Target, ABC-three component system middle component 6 from Methanobrevibacter (possibly one domain): MILPNKFLEEKDSLLYVGALLLDKLDVPSSVSELWNQVNDNKSVNNYERFIITLDMLYVLNLIELKNDKIRRINNDS

Starting antibody Fv: VH: DVKLQESGGGLVQPGGSLKLSCAASGFTFSSDSMSWVRQTPEKRLEWVAYINKGGSSKYYPDTVKGRFTISRDNAKNTLYLQMNSLKEDTAMYYCARAKRLRGSRYVLDVWGAGTTVTVSS VL: DIQMTQSPSSLSASLGGKVTITCKASQDIDKELAWYQHKPGKGPRLLIHYASRLQPGIPSRFSGSGSGRDYSFSISNLEPEDIATYYCLQVDDRYTFGGGTKLEIK

Here is the predicted structure of the unmutated complex.
């Protein structure tokens, strides 16, 4: 049996948390405002995972920072 | 056709509470964000609450934060506004659908006809 | 918070004429601005979004323009049904309405 891939499990969880954070960004939010909305969510778990997830979303060009607020990048859907 | 209908307005004393409802039809309610907006007696429009499609994220201006609570029941296609500690809140209250249109942010594209709240001793 | 300054507060104009209403934002809102028509007894009607994009079913005599902080809305060839109050709305960060412009036809 192949041992569990820790990176795949963390990646799957971060993708899930990423989608959850994007769903809360209809309105631009500061880091602290967004954290206050998600800090009791078991999938987010802790502040480190929250920040790593934001970094992932930023690298993926799904969010931006403008005027000290996190914004979802508006793609024409 | 898309339709929003507010109800639950009325006369209330200062410090009192009131719960407004907004019935939605003609669209997939659970797929769209919603807002409440009020028009004051001076004819100014003022946004008072926003809720995302799933109900997990809510926003308020400072004028009503802590006193008003927006909520939704997607199974009943209904939006709510719980208003507590009423004071200078006399207005016509509208519900509105918040929708992204062609690469814009969320605009208020469909509105109800409104329900009147009067706060008077 | 983004403030919106709408001018003028009231207008009187002749049938067939043209009017222009302006809104100025306290910061750059990147064309995230909408225009509404409001008549008594009804909810506001969205006319224009993203500064210049006309909603389906709205006559082409309604128009909008602008960028940055400065935005304009015009109605040409005024008709009696255009008697209403008009509002701008910024949607870049939360929602802020302009103070409104009451249009009368003399």
């Amino acid at each position: 049996m192949i041992l569990p891939n820790k990176f795949l499990e963390e990646k799957d969880s971060l993708l899930y948390v990423g989608a959850l954070l994007l769903d809360k960004l209809d309105v631009p939010s500061s880091v602290s405002e967004l954290w206050n909305q998600v800090n009791d969510n078991k999938s987010v778990n802790n502040y480190e995972r929250f920040i790593i997830t934001l970094d992932m979303l930023y690298v993926l060009n799904l969010i931006e920072l403008k005027n000290d607020k996190i914004r979802r990048i508006n793609n024409d859907s | 056709d898309v339709k929003l209908q507010e109800s639950g307005g009325g006369l209330v004393q200062p410090g009192g509470s009131l719960k407004l409802s907004c019935a939605a039809s003609g669209f997939t309610f659970s797929s769209d964000s919603m807002s409440w907006v009020r028009q004051t007696p001076e004819k100014r429009l003022e946004w008072v609450a926003y809720i995302n499609k799933g109900g997990s994220s809510k926003y308020y201006p400072d004028t009503v934060k802590g006193r008003f609570t927006i909520s939704r029941d997607n199974a009943k296609n209904t939006l709510y506004l719980q208003m507590n500690s009423l004071k200078e809140d006399t207005a016509m209250y509208y519900c509105a659908r918040a929708k992204r249109l062609r690469g814009s942010r969320y605009v208020l594209d469909v509105w109800g006809a409104g329900t009147t709240v009067t706060v008077s001793s | 918070d983004i403030q919106m300054t709408q001018s003028p507060s009231s207008l009187s104009a002749s049938l067939g004429g043209k009017v222009t209403i302006t809104c100025k934002a306290s910061q750059d809102i990147d064309k995230e601005l909408a225009w509404y028509q409001h008549k008594p007894g009804k909810g506001p009607r969205l006319l224009i979004h993203y500064a210049s994009r006309l909603q389906p079913g709205i006559p082409s005599r309604f128009s909008g323009s602008g960028s940055g902080r400065d935005y304009s809305f015009s109605i040409s060839n005024l008709e009696p049904e255009d008697i209403a109050t008009y509002y701008c709305l910024q949607v870049d960060d939360r929602y802020t309405f302009g103070g409104g412009t009451k249009l009368e036809i003399k």

The target site spans helical Lys24, Glu33 and Gln37, the Asp26–Ser30 loop, strand residues Glu64, Lys66, Lys69, Arg71 and Arg72, and the Asn74–Ser77 tail. Numbering is sequential along each chain; antibody residues are labelled heavy-chain or light-chain, and their contact partners belong to the target. All structures and outcomes are computed predictions, not measurements.

Trial 1 makes light-chain Asp93Ser, replacing an aspartate that lies against Lys69 in a salt bridge. This likely makes the antibody a far looser binder than the starting design, which is retained. No reliable pose emerges, suggesting that the negative charge helps anchor CDR-L3 on the basic strands.

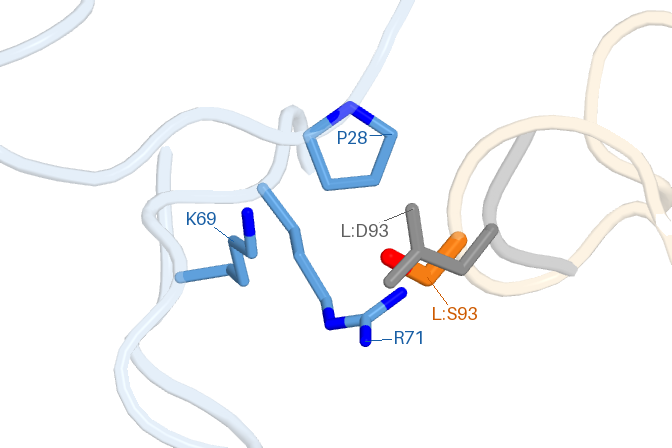
Light-chain Asp93Ser with target Pro28, Lys69 and Arg71 (in close-ups, old side chains are gray, new ones orange and target residues blue). Dashes in these pictures mark polar contacts in a single prediction; a bond that most other predictions lack is treated as absent in the text.

Trial 2 combines heavy-chain Tyr106Leu with light-chain Asp30Glu/Glu32Gln. Tyr106 hydrogen-bonds to Asp26 and Arg72, Asp30 has no persistent contact, and Glu32 grazes Asn74. The predicted result is improved binding, and all three are carried forward. Leu106 rests on Asp26 without hydrogen bonds, Gln32 remains peripheral, and the longer Glu30 reaches Lys66, despite nearby Glu64. Heavy-chain Arg100 and Arg105 gain salt bridges to Asp26 and Glu64, while heavy-chain Ser33 and Tyr50 release Asp26. Better charge pairing may explain the gain, but no substitution is isolated.

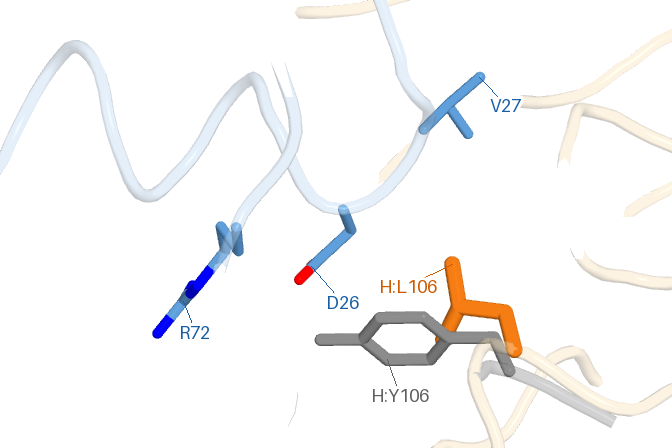
Heavy-chain Tyr106Leu with target Asp26, Val27 and Arg72.

Trial 3 makes heavy-chain Arg102Pro, at a CDR-H3 position that only brushes Asp76. One would expect the variant to bind about as tightly as the best design so far, and it is not kept. Proline makes no lasting contact, so the arginine probably contributes little here.

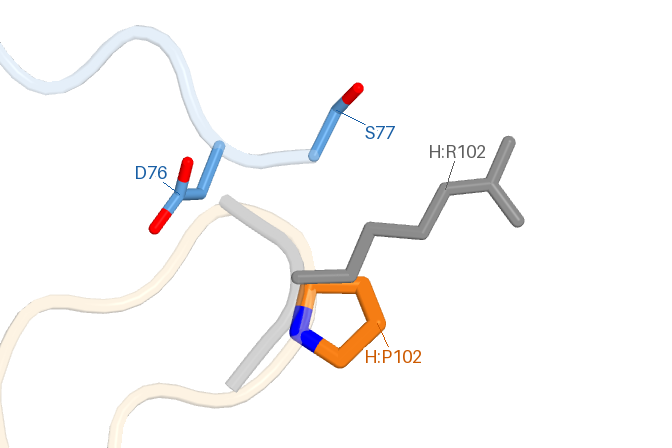
Heavy-chain Arg102Pro with target Asp76 and Ser77.

Trial 4 combines heavy-chain Tyr59Phe/Arg102Lys with light-chain Asp93Glu. Tyr59 lies on Val27 and hydrogen-bonds to Ser29 and Gln37, Arg102 skims Asp76, and Asp93 pairs with Lys69. The set likely loosens binding and is dropped. Phe59 meets the same residues without hydrogen bonds, Lys102 rests on Asp76, Glu93 keeps its salt bridge, and heavy-chain Arg105 loses Glu64. The missing tyrosine hydroxyl is a plausible but unisolated cause.

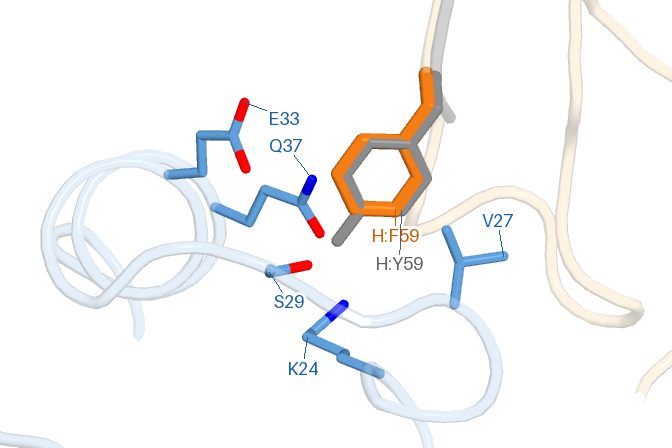
Heavy-chain Tyr59Phe with target Lys24, Val27, Ser29, Glu33 and Gln37.

Trial 5 makes heavy-chain Lys58Gln, at a CDR-H2 residue in marginal contact with Gln37. Predicted binding is essentially unaffected, and lysine stays. Glutamine is equally marginal, suggesting that this charge matters little.

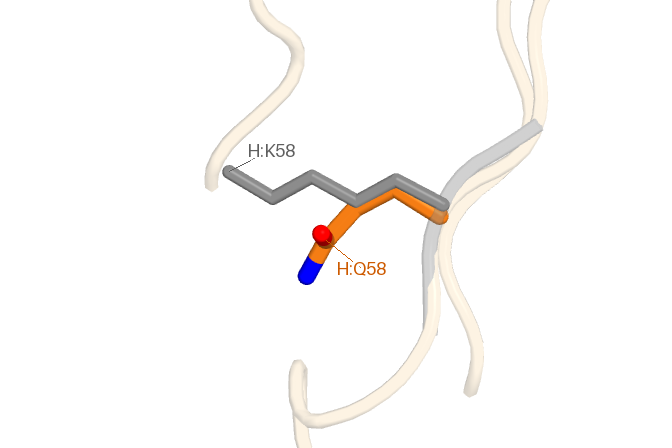
Heavy-chain Lys58Gln, with no target residue near enough to draw.

Trial 6 combines heavy-chain Asn52Asp with light-chain Asp92Ile/Asp93Asn. Asn52 grazes Asp23, Asp92 forms salt bridges with Lys66 and Arg71, and Asp93 with Lys69. One would expect weaker binding than the best design so far, which stands. Asp52 gains a salt bridge to Lys24, but Ile92 and Asn93 make only glancing contacts. Neutralizing both carboxylates beside the basic strands probably outweighs that gain.

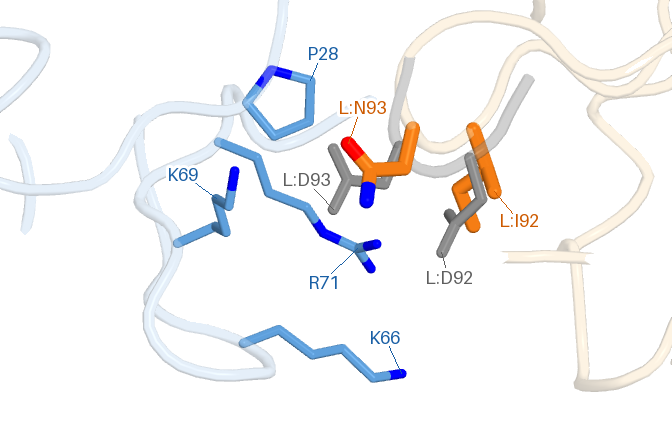
Light-chain Asp92Ile/Asp93Asn with target Pro28, Lys66, Lys69 and Arg71.

Trial 7 makes heavy-chain Arg105Gln. This CDR-H3 arginine pairs with Glu64, lies against Arg71 despite their like charges, and hydrogen-bonds to the Arg72 backbone. The substitution likely gives a looser binder and is set aside. Glutamine keeps only the backbone bond, apparently lacking the reach and charge for the rest.

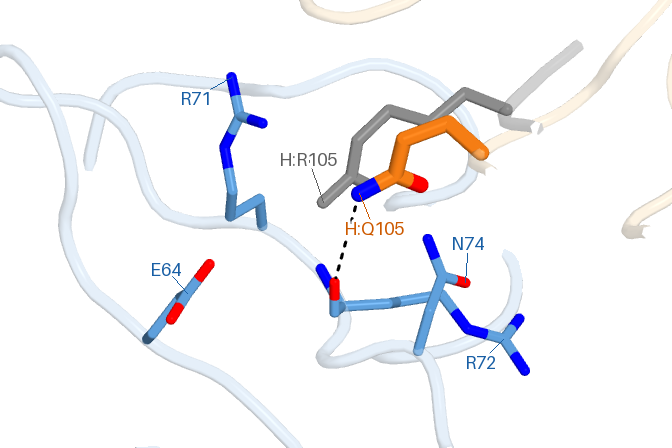
Heavy-chain Arg105Gln with target Glu64, Arg71, Arg72 and Asn74.

Trial 8 makes heavy-chain Ser56Thr/Ser57Ile/Leu106Pro. Ser56 hydrogen-bonds to Lys24 through both side chain and backbone, Ser57 bonds to Gln37, and Leu106 rests on Asp26. The prediction is roughly unchanged binding, so none is adopted. Thr56 keeps the side-chain bond, Ile57 lies against Lys24 and Gln37, and Pro106 still meets Asp26. Added packing may offset lost polar contacts, which include the heavy-chain Arg105 bridge to Glu64.

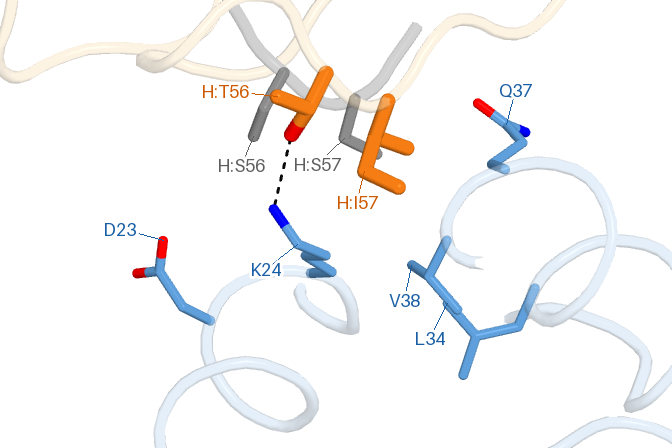
Heavy-chain Ser56Thr/Ser57Ile with target Asp23, Lys24, Leu34, Gln37 and Val38.

Trial 9 makes heavy-chain Arg100Leu/Leu101Tyr/Arg105Trp. Arg100 pairs with Asp26 and hydrogen-bonds to Asn74, Leu101 has no regular partner, and Arg105 engages Glu64, Arg71 and Arg72. One would expect this variant to bind far more weakly, and it is discarded. Leu100 only skims Asn74, Tyr101 finds no partner, and Trp105 spreads over Asp26, Pro28, Arg71 and Arg72. Hydrophobic bulk seems a poor replacement for charge pairing on this polar surface.

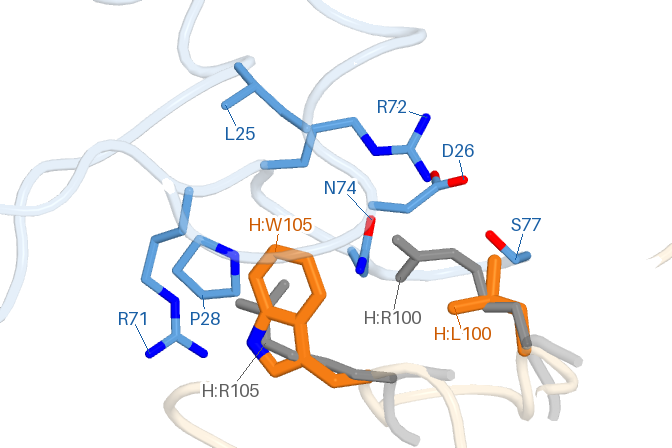
Heavy-chain Arg100Leu/Arg105Trp with target Leu25, Asp26, Pro28, Arg71, Arg72, Asn74 and Ser77.

Trial 10 combines heavy-chain Leu101Lys/Arg105Lys with light-chain Asp93Gly. Leu101 lacks steady contacts, whereas Arg105 and Asp93 pair with Glu64 and Lys69. The combination likely makes a much looser binder and is not retained. No dependable pose is found. This echoes Asp93Ser, although the heavy-chain substitutions may also contribute.

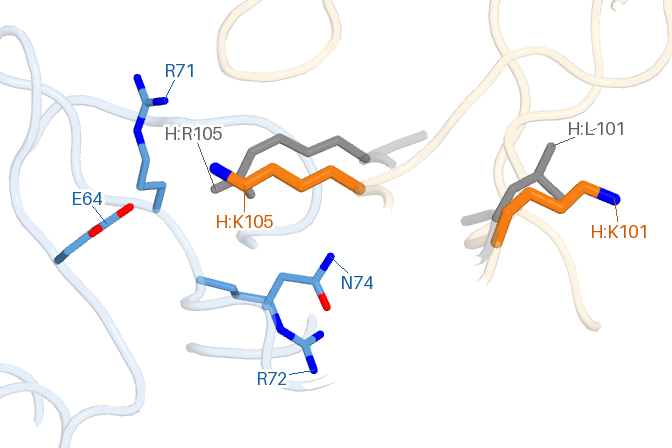
Heavy-chain Leu101Lys/Arg105Lys with target Glu64, Arg71, Arg72 and Asn74.

Trial 11 makes heavy-chain Arg105Lys alone, again replacing the partner of Glu64, Arg71 and Arg72. The predicted outcome is poorer binding, so arginine stays. Lysine loses the salt bridge, packing and backbone bond, yet remains near positive Arg71. Charge alone appears insufficient; arginine's flat guanidinium group can both stack and donate several hydrogen bonds.

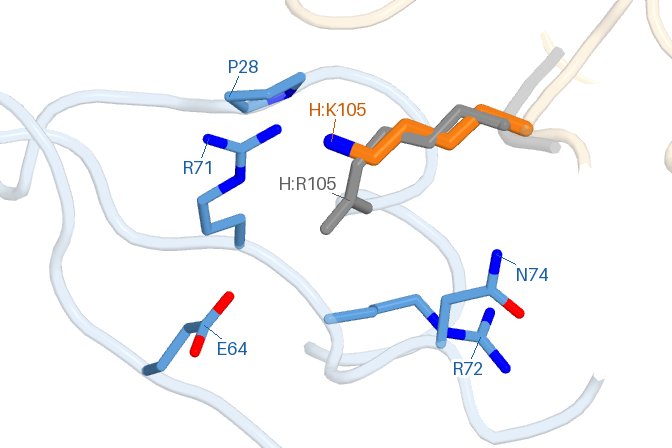
Heavy-chain Arg105Lys with target Pro28, Glu64, Arg71, Arg72 and Asn74.

Trial 12 makes heavy-chain Arg100Lys. The arginine pairs with Asp26 and bonds to Asn74, but sits near like-charged Arg72. One would expect tighter binding, and the variant becomes the best design so far. Lysine keeps Asn74 and switches its salt bridge to Asp76, which also gains a bond to the heavy-chain Gly103 backbone. Escaping Arg72 while securing the target's tail plausibly explains the gain.

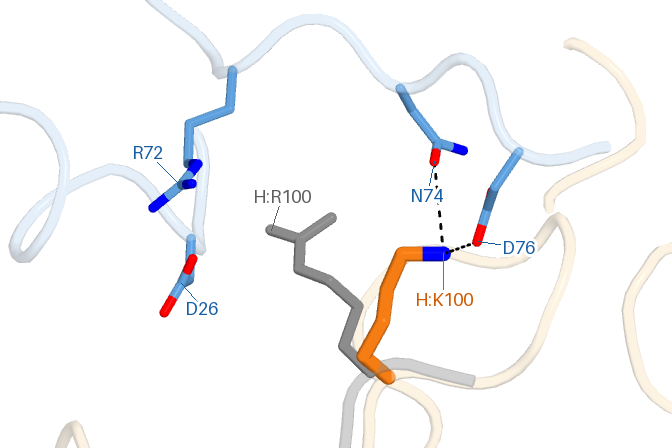
Heavy-chain Arg100Lys with target Asp26, Arg72, Asn74 and Asp76.

Trial 13 makes heavy-chain Arg105His, where arginine still contacts Glu64, Arg71 and Arg72. This likely loosens binding relative to the best design so far and is not adopted. Histidine merely grazes Arg71 and Asn74. Shorter and mostly neutral, it presumably cannot reproduce arginine's combined interactions.

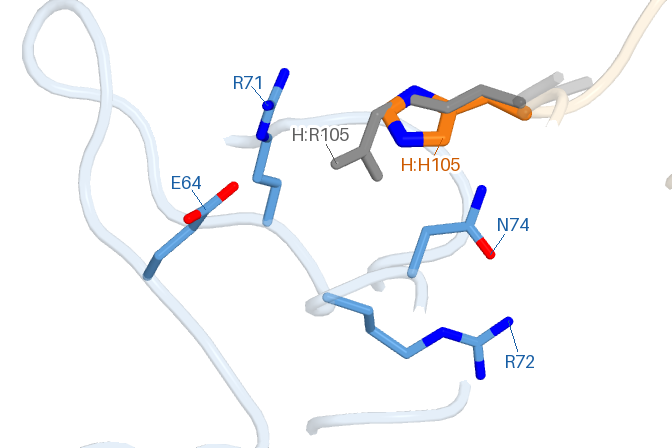
Heavy-chain Arg105His with target Glu64, Arg71, Arg72 and Asn74.

Trial 14 makes heavy-chain Ser57Ala, replacing a serine that rests on Lys24 and hydrogen-bonds to Gln37. The prediction is improved binding, and alanine is carried forward. It keeps the Lys24 packing, while Gln37 trades its bonds with heavy-chain Ser57 and Tyr59 for one with the heavy-chain Lys58 backbone. The hydroxyl seems dispensable, though the contacts do not clearly explain the gain.

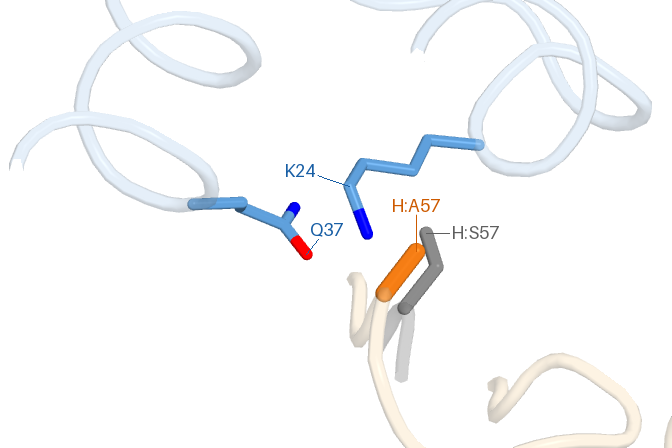
Heavy-chain Ser57Ala with target Lys24 and Gln37.

Trial 15 makes heavy-chain Tyr59Leu/Ser104Val/Leu106Trp. Tyr59 covers Val27, Ser29, Glu33 and Gln37 and hydrogen-bonds to Ser29 and the Lys24 backbone; Ser104 brushes Asn74, and Leu106 rests on Asp26. One would expect far weaker binding, and the set is dropped. No credible pose results. Losing the tyrosine or crowding position 106 could be responsible, but these effects are not separated.

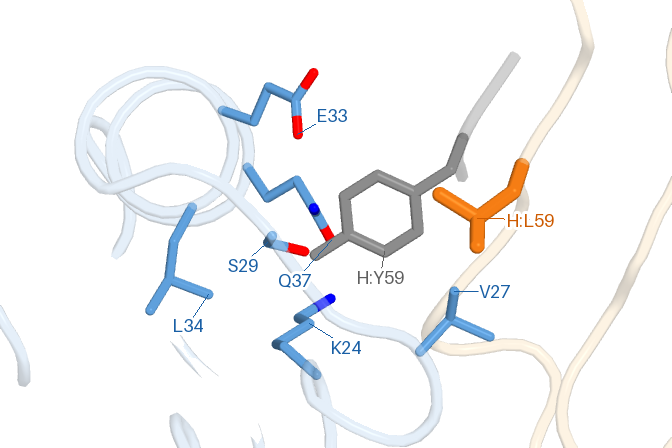
Heavy-chain Tyr59Leu with target Lys24, Val27, Ser29, Glu33, Leu34 and Gln37.

The best design overall carries heavy-chain Ser57Ala/Arg100Lys/Tyr106Leu and light-chain Asp30Glu/Glu32Gln. Its interface is modelled with confidence, and it is predicted to bind far better than the starting antibody.

Final sequence: VH: DVKLQESGGGLVQPGGSLKLSCAASGFTFSSDSMSWVRQTPEKRLEWVAYINKGGSAKYYPDTVKGRFTISRDNAKNTLYLQMNSLKEDTAMYYCARAKKLRGSRLVLDVWGAGTTVTVSS VL: DIQMTQSPSSLSASLGGKVTITCKASQDIEKQLAWYQHKPGKGPRLLIHYASRLQPGIPSRFSGSGSGRDYSFSISNLEPEDIATYYCLQVDDRYTFGGGTKLEIK

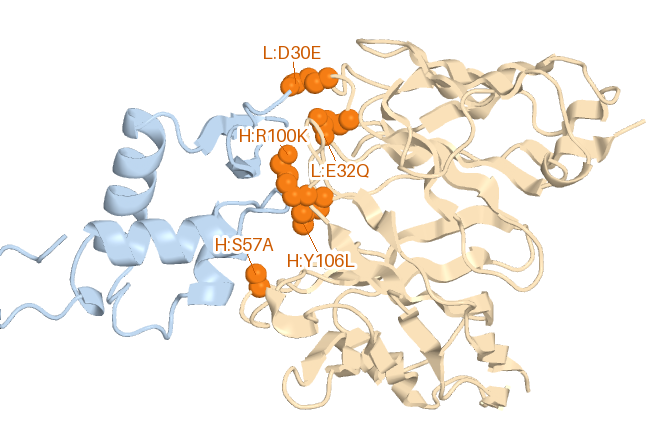
The final complex, with the target pale blue, the antibody pale orange and side chains differing from the start as orange spheres.

The predictions favor a binder that matches this target's charges closely. Light-chain carboxylates at 30, 92 and 93 should face Lys66, Arg71 and Lys69, with Asp93 best supported. On the heavy chain, position 105 wants arginine against Glu64, Arg71 and Arg72, whereas position 100 prefers lysine reaching Asn74 and Asp76. Alanine suits heavy-chain 57 beside Lys24. Tyrosine at heavy-chain 59, across Val27 and Ser29, and leucine at 106, against Asp26, also appear favorable, though both are tested only in combinations. Heavy-chain 58 and 102 tolerate the single substitutions tried. The predictions argue against neutralizing the CDR-L3 aspartates, replacing heavy-chain Arg105 even with lysine, and exchanging CDR-H3's charged contacts for hydrophobic bulk.